The target is the ancillary SecYEG translocon subunit from Piscirickettsiaceae.

Target sequence: MSRYETDEEQVAALKSWWKKNGTQLLSGILVIVLAWTGWTYWSNAKLAEAMNASAVFEVMQSKQQQGALGDVLRDGLKLMEEQPSSPYSSGVALMIAKHYFEEGNMDKAVENYNWVVEHAPGQAIQFIAQLRLVELYIQKKEFGAAQTTLNTVATDSLSPIEKGSFDFQSAELALAEGEVDQAKTAFQKVLDNNDAPQGLHNLARLKLDDLAG

Starting binder: SYMEQLEDVAKQLKDLGSPDAKELAEKIEQVIEEAKKQGGEDALKRHLRVAEELIKLAKEYIAVDGSDDEEKKAQLVAKIKAQAALLKRALQQ

A model of the two together, with the target as the first chain:
């Protein structure tokens, strides 16, 4: 710049530089614009997917509150197929599983809880479905499947509170199999767990009292 | 307590006053009402990892509400709504 004494000389230098470098500069700018545009489009598409999943979930929740979830089951199954990793799809699957359970269709309830185990966005939601599966398998007297489900739980990742729920279901399975000593031991683990929810603590105490008497 | 933390973040979201913050507060209040129906603090403790993530995300939104990063705020709104929905479903199991 110090070599350019007038505005006309500075404009001439800029024009010469542009002739030399303009194509490369424009190509670089185009690449940046395309990358920015692609990023923006991808980000907007992800937000639109979340909004669609939220909308389907809210319609289904409203229908459930009216006792009419059956009218929109297909919409929920479609969301599960189209967006299997969405938290809303796991929420919908839990809603459908409970719906089938309340109708007495245990096979379809099991199917939807297994869907949650496979697709849940994290171990906390997976664990909810695993505990419900154990309960259902016990009711169906499929004790092998109940035990297999318990064995798939990532017990090392459970909080002390969740370990209480796990031990309670282990006790219920042992009791359902007629293994009274195992059931007592597992219910006692719940009582020895100071972090277990108070309601679960109270239930374990009632179960132990019934088994003692 | 998780119940107090949820009530606190819902109040803070209402105090922000934006339409998005008010919507988030309403979703969290629905979770609070469901939790009270299902056993209160005990119900939240049964799902503590889900509840903790909701509280964490709500606090992140409150921290960035005044920023210029509209994309991050929109992503947090979507995540918080999804987490609240998921916790509500967990409480109803």

All structures here are computed, and every effect on binding is a prediction drawn from them, not a measurement.

The first variant, Arg49Lys, underperforms the starting binder in silico by a wide margin. Arg49, in binder helix 4, rests against target Ala124, hydrogen-bonds to the backbone of Ser157 and forms a salt bridge with Glu162. Lysine keeps the charge, but the complex can no longer be modelled reliably. With these neighbours, at least, positive charge alone seems insufficient. The start remains the reference, the best design so far and the one each new variant is built on and compared with.

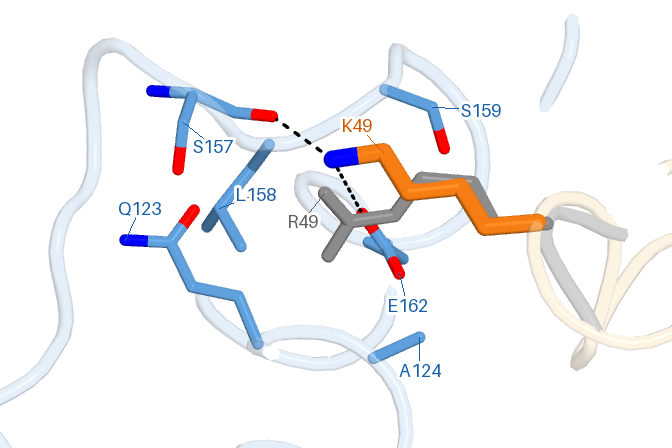
Arg49Lys, with the old side chain in gray, the new one in orange, and target residues including Ala124, Ser157 and Glu162 in blue. The close-ups each come from a single predicted structure, whose polar contacts are dashed; some don't hold up in repeat predictions, and the text doesn't count them.

Arg49Glu also brings a large predicted loss. No dependable binding mode emerges, but the reversed charge would replace the salt bridge to target Glu162 with two facing carboxylates, which probably repel.

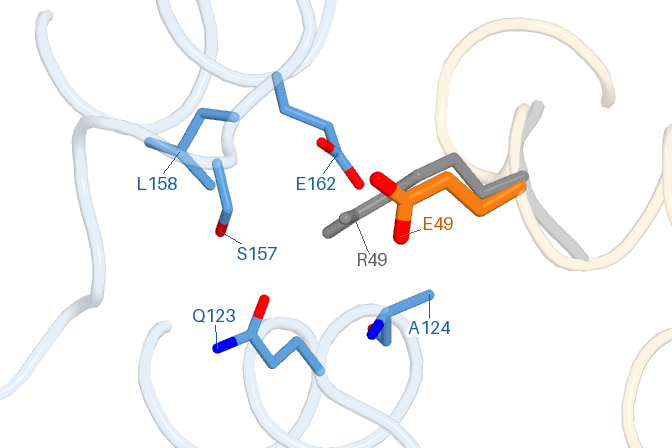
Arg49Glu overlaid on the reference pose, near target Ala124, Ser157 and Glu162.

With Glu71Leu/Gln93Val, predicted affinity decreases sharply. Glu71, in binder helix 5, hydrogen-bonds to target Ser43. Gln93, the binder's last residue, lies against target Leu94 and Ile128 and makes hydrogen bonds involving Tyr113, Arg132 and the Leu94 backbone. Neither new side chain can hydrogen-bond, but the variant's placement is uncertain and the two effects can't be separated here.

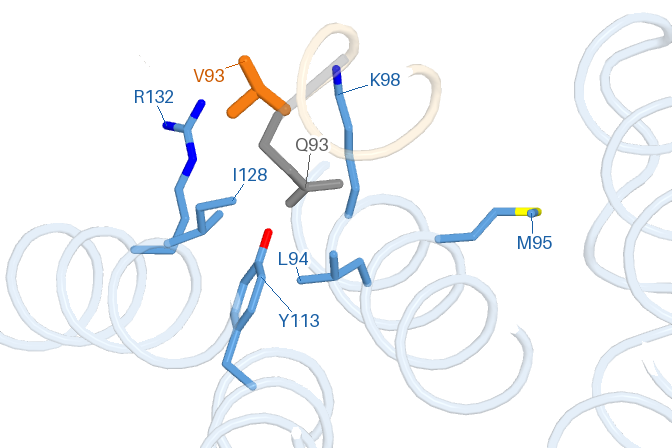
Gln93Val superimposed on the reference pose, with target Leu94, Tyr113, Ile128 and Arg132.

Glu71Lys gives a large predicted gain and becomes the reference. The glutamate's hydrogen bond to target Ser43 gives way to simple packing against the same serine, which doesn't explain so large an effect. The change in overall charge may contribute, though that is a guess.

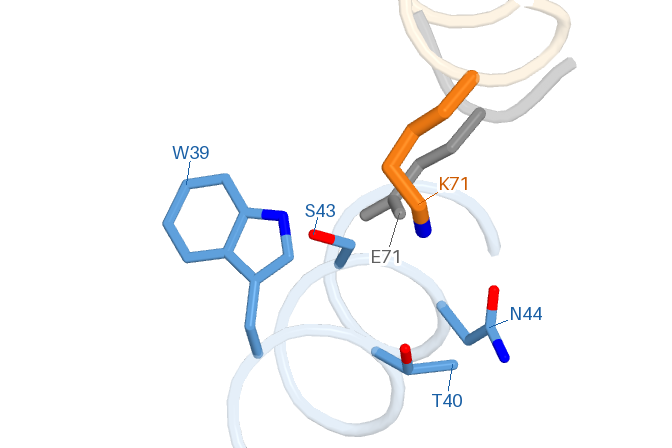
Glu71Lys beside target Trp39, Thr40, Ser43 and Asn44.

Arg49Tyr/Ala82Met falls far below this new reference in silico. Tyrosine cannot keep the salt bridge to target Glu162. Meanwhile Ala82, in binder helix 5, sits against target Pro87 and Tyr88, with its backbone hydrogen-bonded to Tyr88, so there may be little room for methionine. Either mutation could be why no convincing complex is predicted.

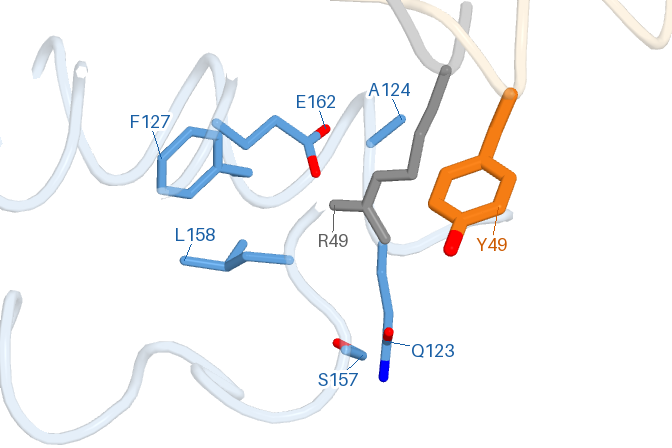
Arg49Tyr among target Ala124, Phe127, Ser157 and Glu162.

Leu86Ile lowers predicted affinity steeply. Both isomers touch target Pro87, Ser90 and Ile125 from binder helix 5, and the differences appear elsewhere: binder His47, Leu48 and Val50 lose their contacts with target Ile128, Glu162 and Ile125, respectively. Isoleucine branches closer to the backbone, which may shift how the binder sits and loosen the region around the start of helix 4.

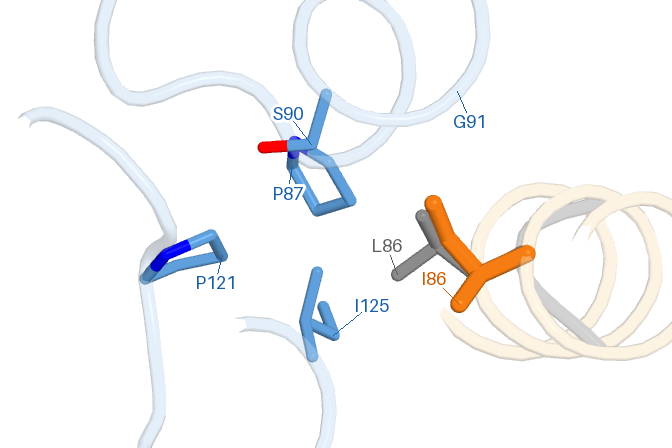
Leu86Ile with target Pro87, Ser90 and Ile125.

For Gln93Asp, the result is a large predicted loss. Aspartate keeps the hydrogen bond to target Tyr113 and adds a salt bridge with Arg132, but gives up the packing against Leu94 and Ile128 and the bond to the Leu94 backbone. Binder Leu48 also comes away from target Glu162, and binder Arg89 from target Phe57. Glutamine's longer reach and ability to donate a hydrogen bond appear to be worth more than the new charge pair.

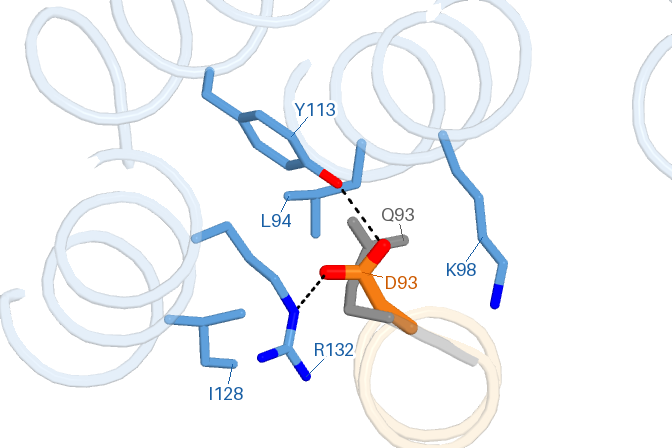
Gln93Asp surrounded by target Leu94, Tyr113, Ile128 and Arg132.

Asp42Ile/Arg49Phe strongly underperforms in silico. Asp42, in binder helix 3, nestles against target Pro197 and Gln198 and hydrogen-bonds to the backbone of Gln198 and Gly199, whereas isoleucine only grazes Pro197. Phe49 lies against target Ser159 and Glu162 without arginine's hydrogen bond or salt bridge. Both mutations trade polar pairing for hydrophobic bulk, so either may be responsible.

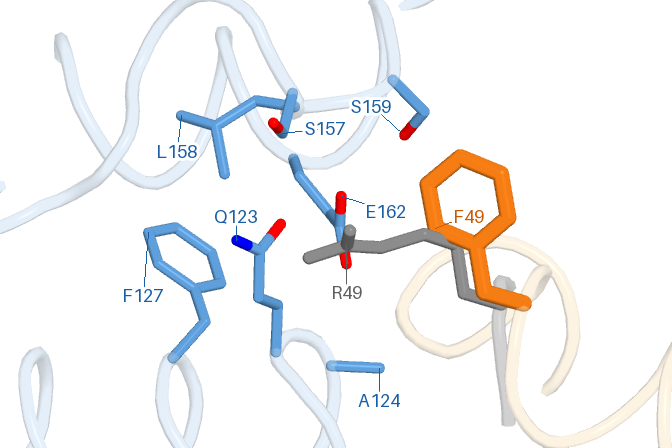
Arg49Phe near target Ala124, Ser157, Ser159 and Glu162.

Predicted affinity also drops heavily with Arg49Ser/Leu86Glu, whose bound position is unresolved. Serine is uncharged and probably too short to replace arginine between target Ser157 and Glu162. Glutamate would bring a charge into the largely nonpolar patch at target Pro87 and Ile125.

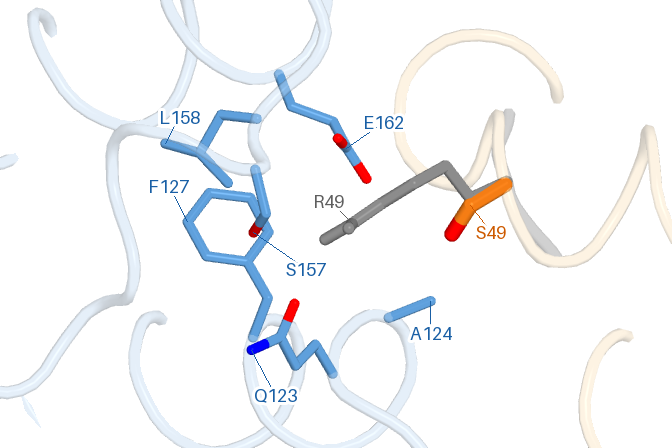
Arg49Ser placed on the reference pose, alongside target Ala124, Ser157 and Glu162.

Ala82Leu produces a large predicted loss on its own. There is no trustworthy complex to inspect, but the alanine's backbone hydrogen bond to target Tyr88 implies a very close approach. A larger side chain would plausibly wedge helix 5 away from target Pro87 and Tyr88.

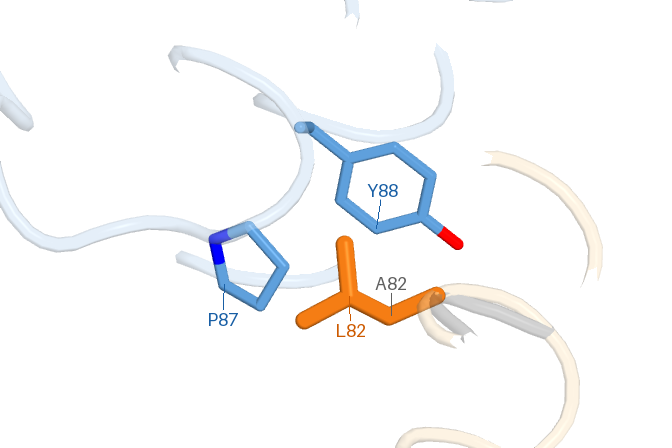
Ala82Leu overlaid on the reference pose at target Pro87 and Tyr88.

Gln93Val, now by itself, greatly underperforms the reference in silico and yields no reliable docking. Valine is short and nonpolar, so its side chain cannot reproduce glutamine's hydrogen bonds to target Tyr113 and the Leu94 backbone. This mutation could have been enough to cause the earlier Glu71Leu/Gln93Val result, although that doesn't clear Leu71.

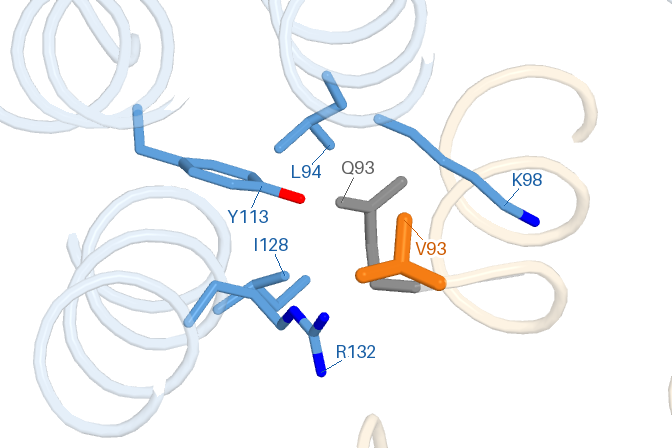
Gln93Val next to target Leu94, Tyr113 and Ile128.

Ala85Glu/Gln92Lys sharply decreases predicted affinity. Both positions are in binder helix 5, where Ala85 rests on target Phe57 and Tyr88 and the Gln92 backbone hydrogen-bonds to target Lys98. Glutamate may crowd the aromatic rings with a charge, and lysine may be repelled by Lys98. With the complex poorly defined, neither explanation can be singled out.

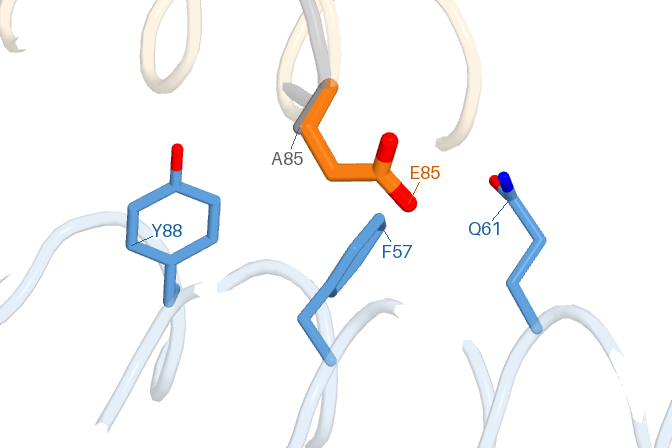
Ala85Glu superimposed on the reference pose, facing target Phe57, Gln61 and Tyr88.

A large predicted loss follows from Val50Ile/Lys71Leu. In the reference, Val50 in helix 4 contacts target Ala124 and Ile125, and Lys71 touches target Ser43. The variant has no well-defined binding mode. The extra methyl group may not fit, or removing the previously favorable lysine may be the main cost.

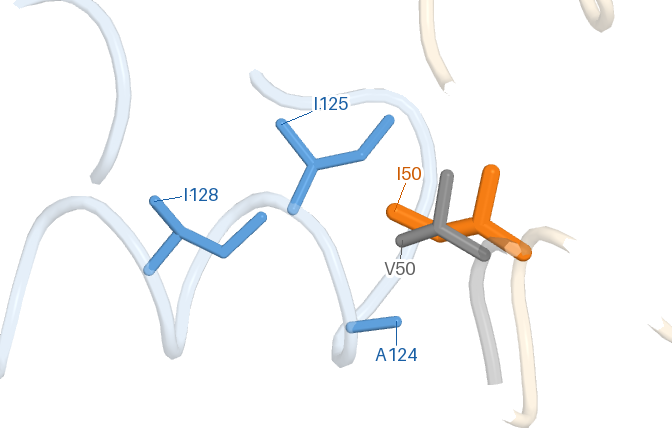
Val50Ile with target Ala124, Ile125 and Ile128.

Leu48Lys/Lys81His underperforms badly in silico. Binder Leu48 lies across target Ser159, Ile161 and Glu162, while Lys81 in helix 5 only brushes target Ser54 and Tyr88. That makes position 48 the likelier cause, but the mutations come together and the new contacts can't be assigned with confidence.

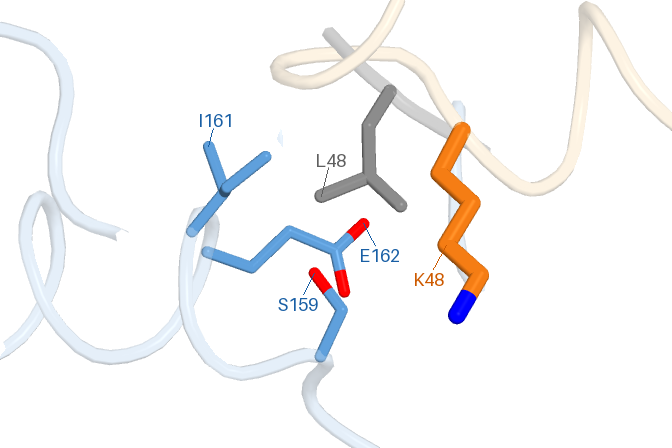
Leu48Lys beside target Ser159, Ile161 and Glu162.

Gln93Arg causes a steep fall in predicted affinity, again without a credible complex. Arginine can donate hydrogen bonds, but it is longer than glutamine and would put a positive charge near target Lys98 and Arg132. Taken with the aspartate and valine results, this suggests that the site between target Leu94 and Tyr113 prefers a neutral amide.

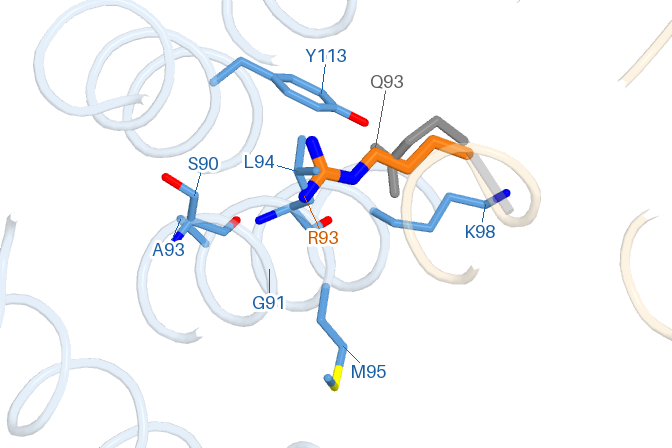
Gln93Arg placed on the reference pose, among target Leu94, Met95, Lys98 and Tyr113.

Ala82Ile comes out as a large predicted loss. As with leucine, the binder has no settled position on the target. Every larger residue tried here has been in a losing variant, consistent with room for little more than a methyl group against target Pro87 and Tyr88.

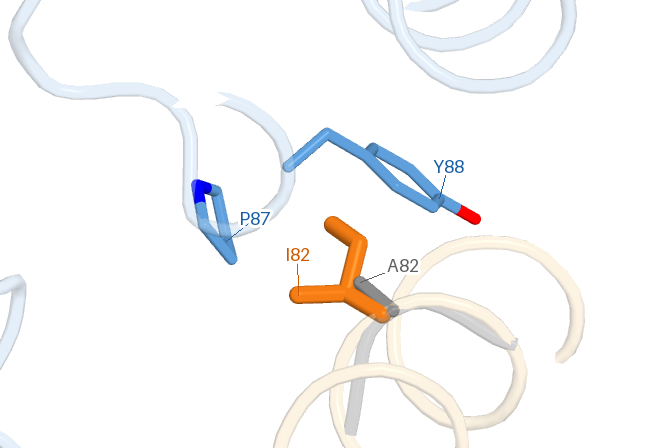
Ala82Ile overlaid on the reference pose, next to target Pro87 and Tyr88.

With Leu48Asp/Arg49Lys, predicted affinity increases, and both mutations join Lys71 in the reference. Asp48 hydrogen-bonds to target Ser159 and stays against Ile161, although it sits near the like charge of Glu162. Lys49 retains arginine's interactions with target Ala124, Ser157 and Glu162, adding a hydrogen bond to Gln123 and contact with Ser159. Further off, binder Arg89 gains a hydrogen bond to target Gln61.

Arg49Lys alone was a large predicted loss, so context evidently matters. Asp48 may help position the lysine, but Lys71 was also absent from that first variant, and Asp48 is never tried alone, so the credit goes to the pair in this background.

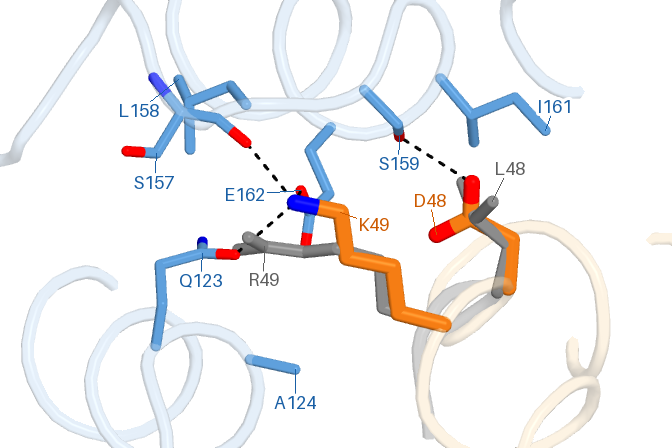
Leu48Asp/Arg49Lys with target Gln123, Ser157, Ser159, Ile161 and Glu162.

Arg89Val outperforms that reference in silico and is kept. From helix 5, valine maintains the packing against target Phe57, Gly91, Leu94 and Met95 while dropping arginine's hydrogen bonds to Gln61 and Gln64. Binder Gln92 picks up a bond to target Gln64, and binder Leu86 loses touch with target Ser90. A compact hydrophobic residue probably suits this nonpolar patch because it covers the surface without partly burying a charge.

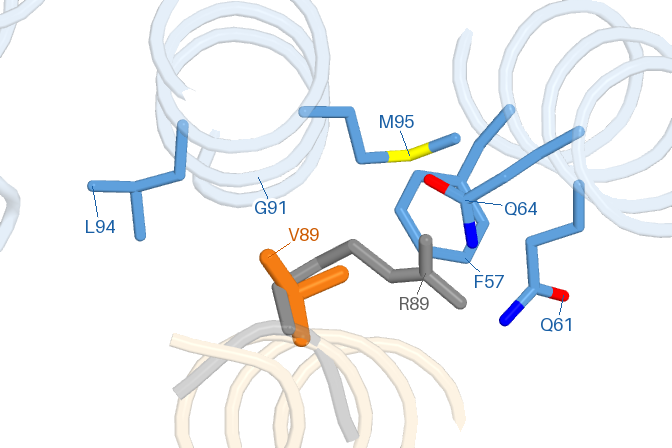
Arg89Val among target Phe57, Gln61, Gln64, Gly91, Leu94 and Met95.

The best design overall is therefore Leu48Asp/Arg49Lys/Glu71Lys/Arg89Val, which far outperforms the start in silico and has a confidently modelled interface.

Final binder: SYMEQLEDVAKQLKDLGSPDAKELAEKIEQVIEEAKKQGGEDALKRHDKVAEELIKLAKEYIAVDGSDDEKKKAQLVAKIKAQAALLKVALQQ

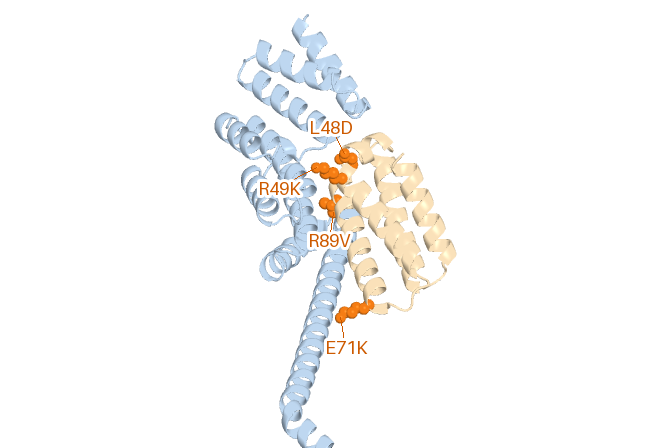
The whole final complex, with the target in pale blue, the binder in pale orange and the side chains that differ from the start as orange spheres.

Against this target, the predictions favor a closely fitting nonpolar face on binder helix 5: alanine at 82 against target Pro87 and Tyr88, probably alanine at 85 as well, leucine at 86 against target Ile125, and valine at 89 on the target's Phe57, Leu94 and Met95. They also favor lysine over glutamate at binder position 71, for unclear reasons, and glutamine at 93 to link target Tyr113 with the Leu94 backbone.

On helices 3 and 4 the preferred residues are more polar, though much of the evidence comes from paired mutations. Binder Asp42 meets the backbone of target Gln198 and Gly199, and a positive residue at 49 pairs with target Glu162, best as Lys49 alongside Asp48. The predictions argue against extra bulk at 82, isoleucine at 86, an acidic or uncharged residue at 49, and a charged or nonpolar replacement at 93. Even conservative swaps need to be judged together with their neighbours.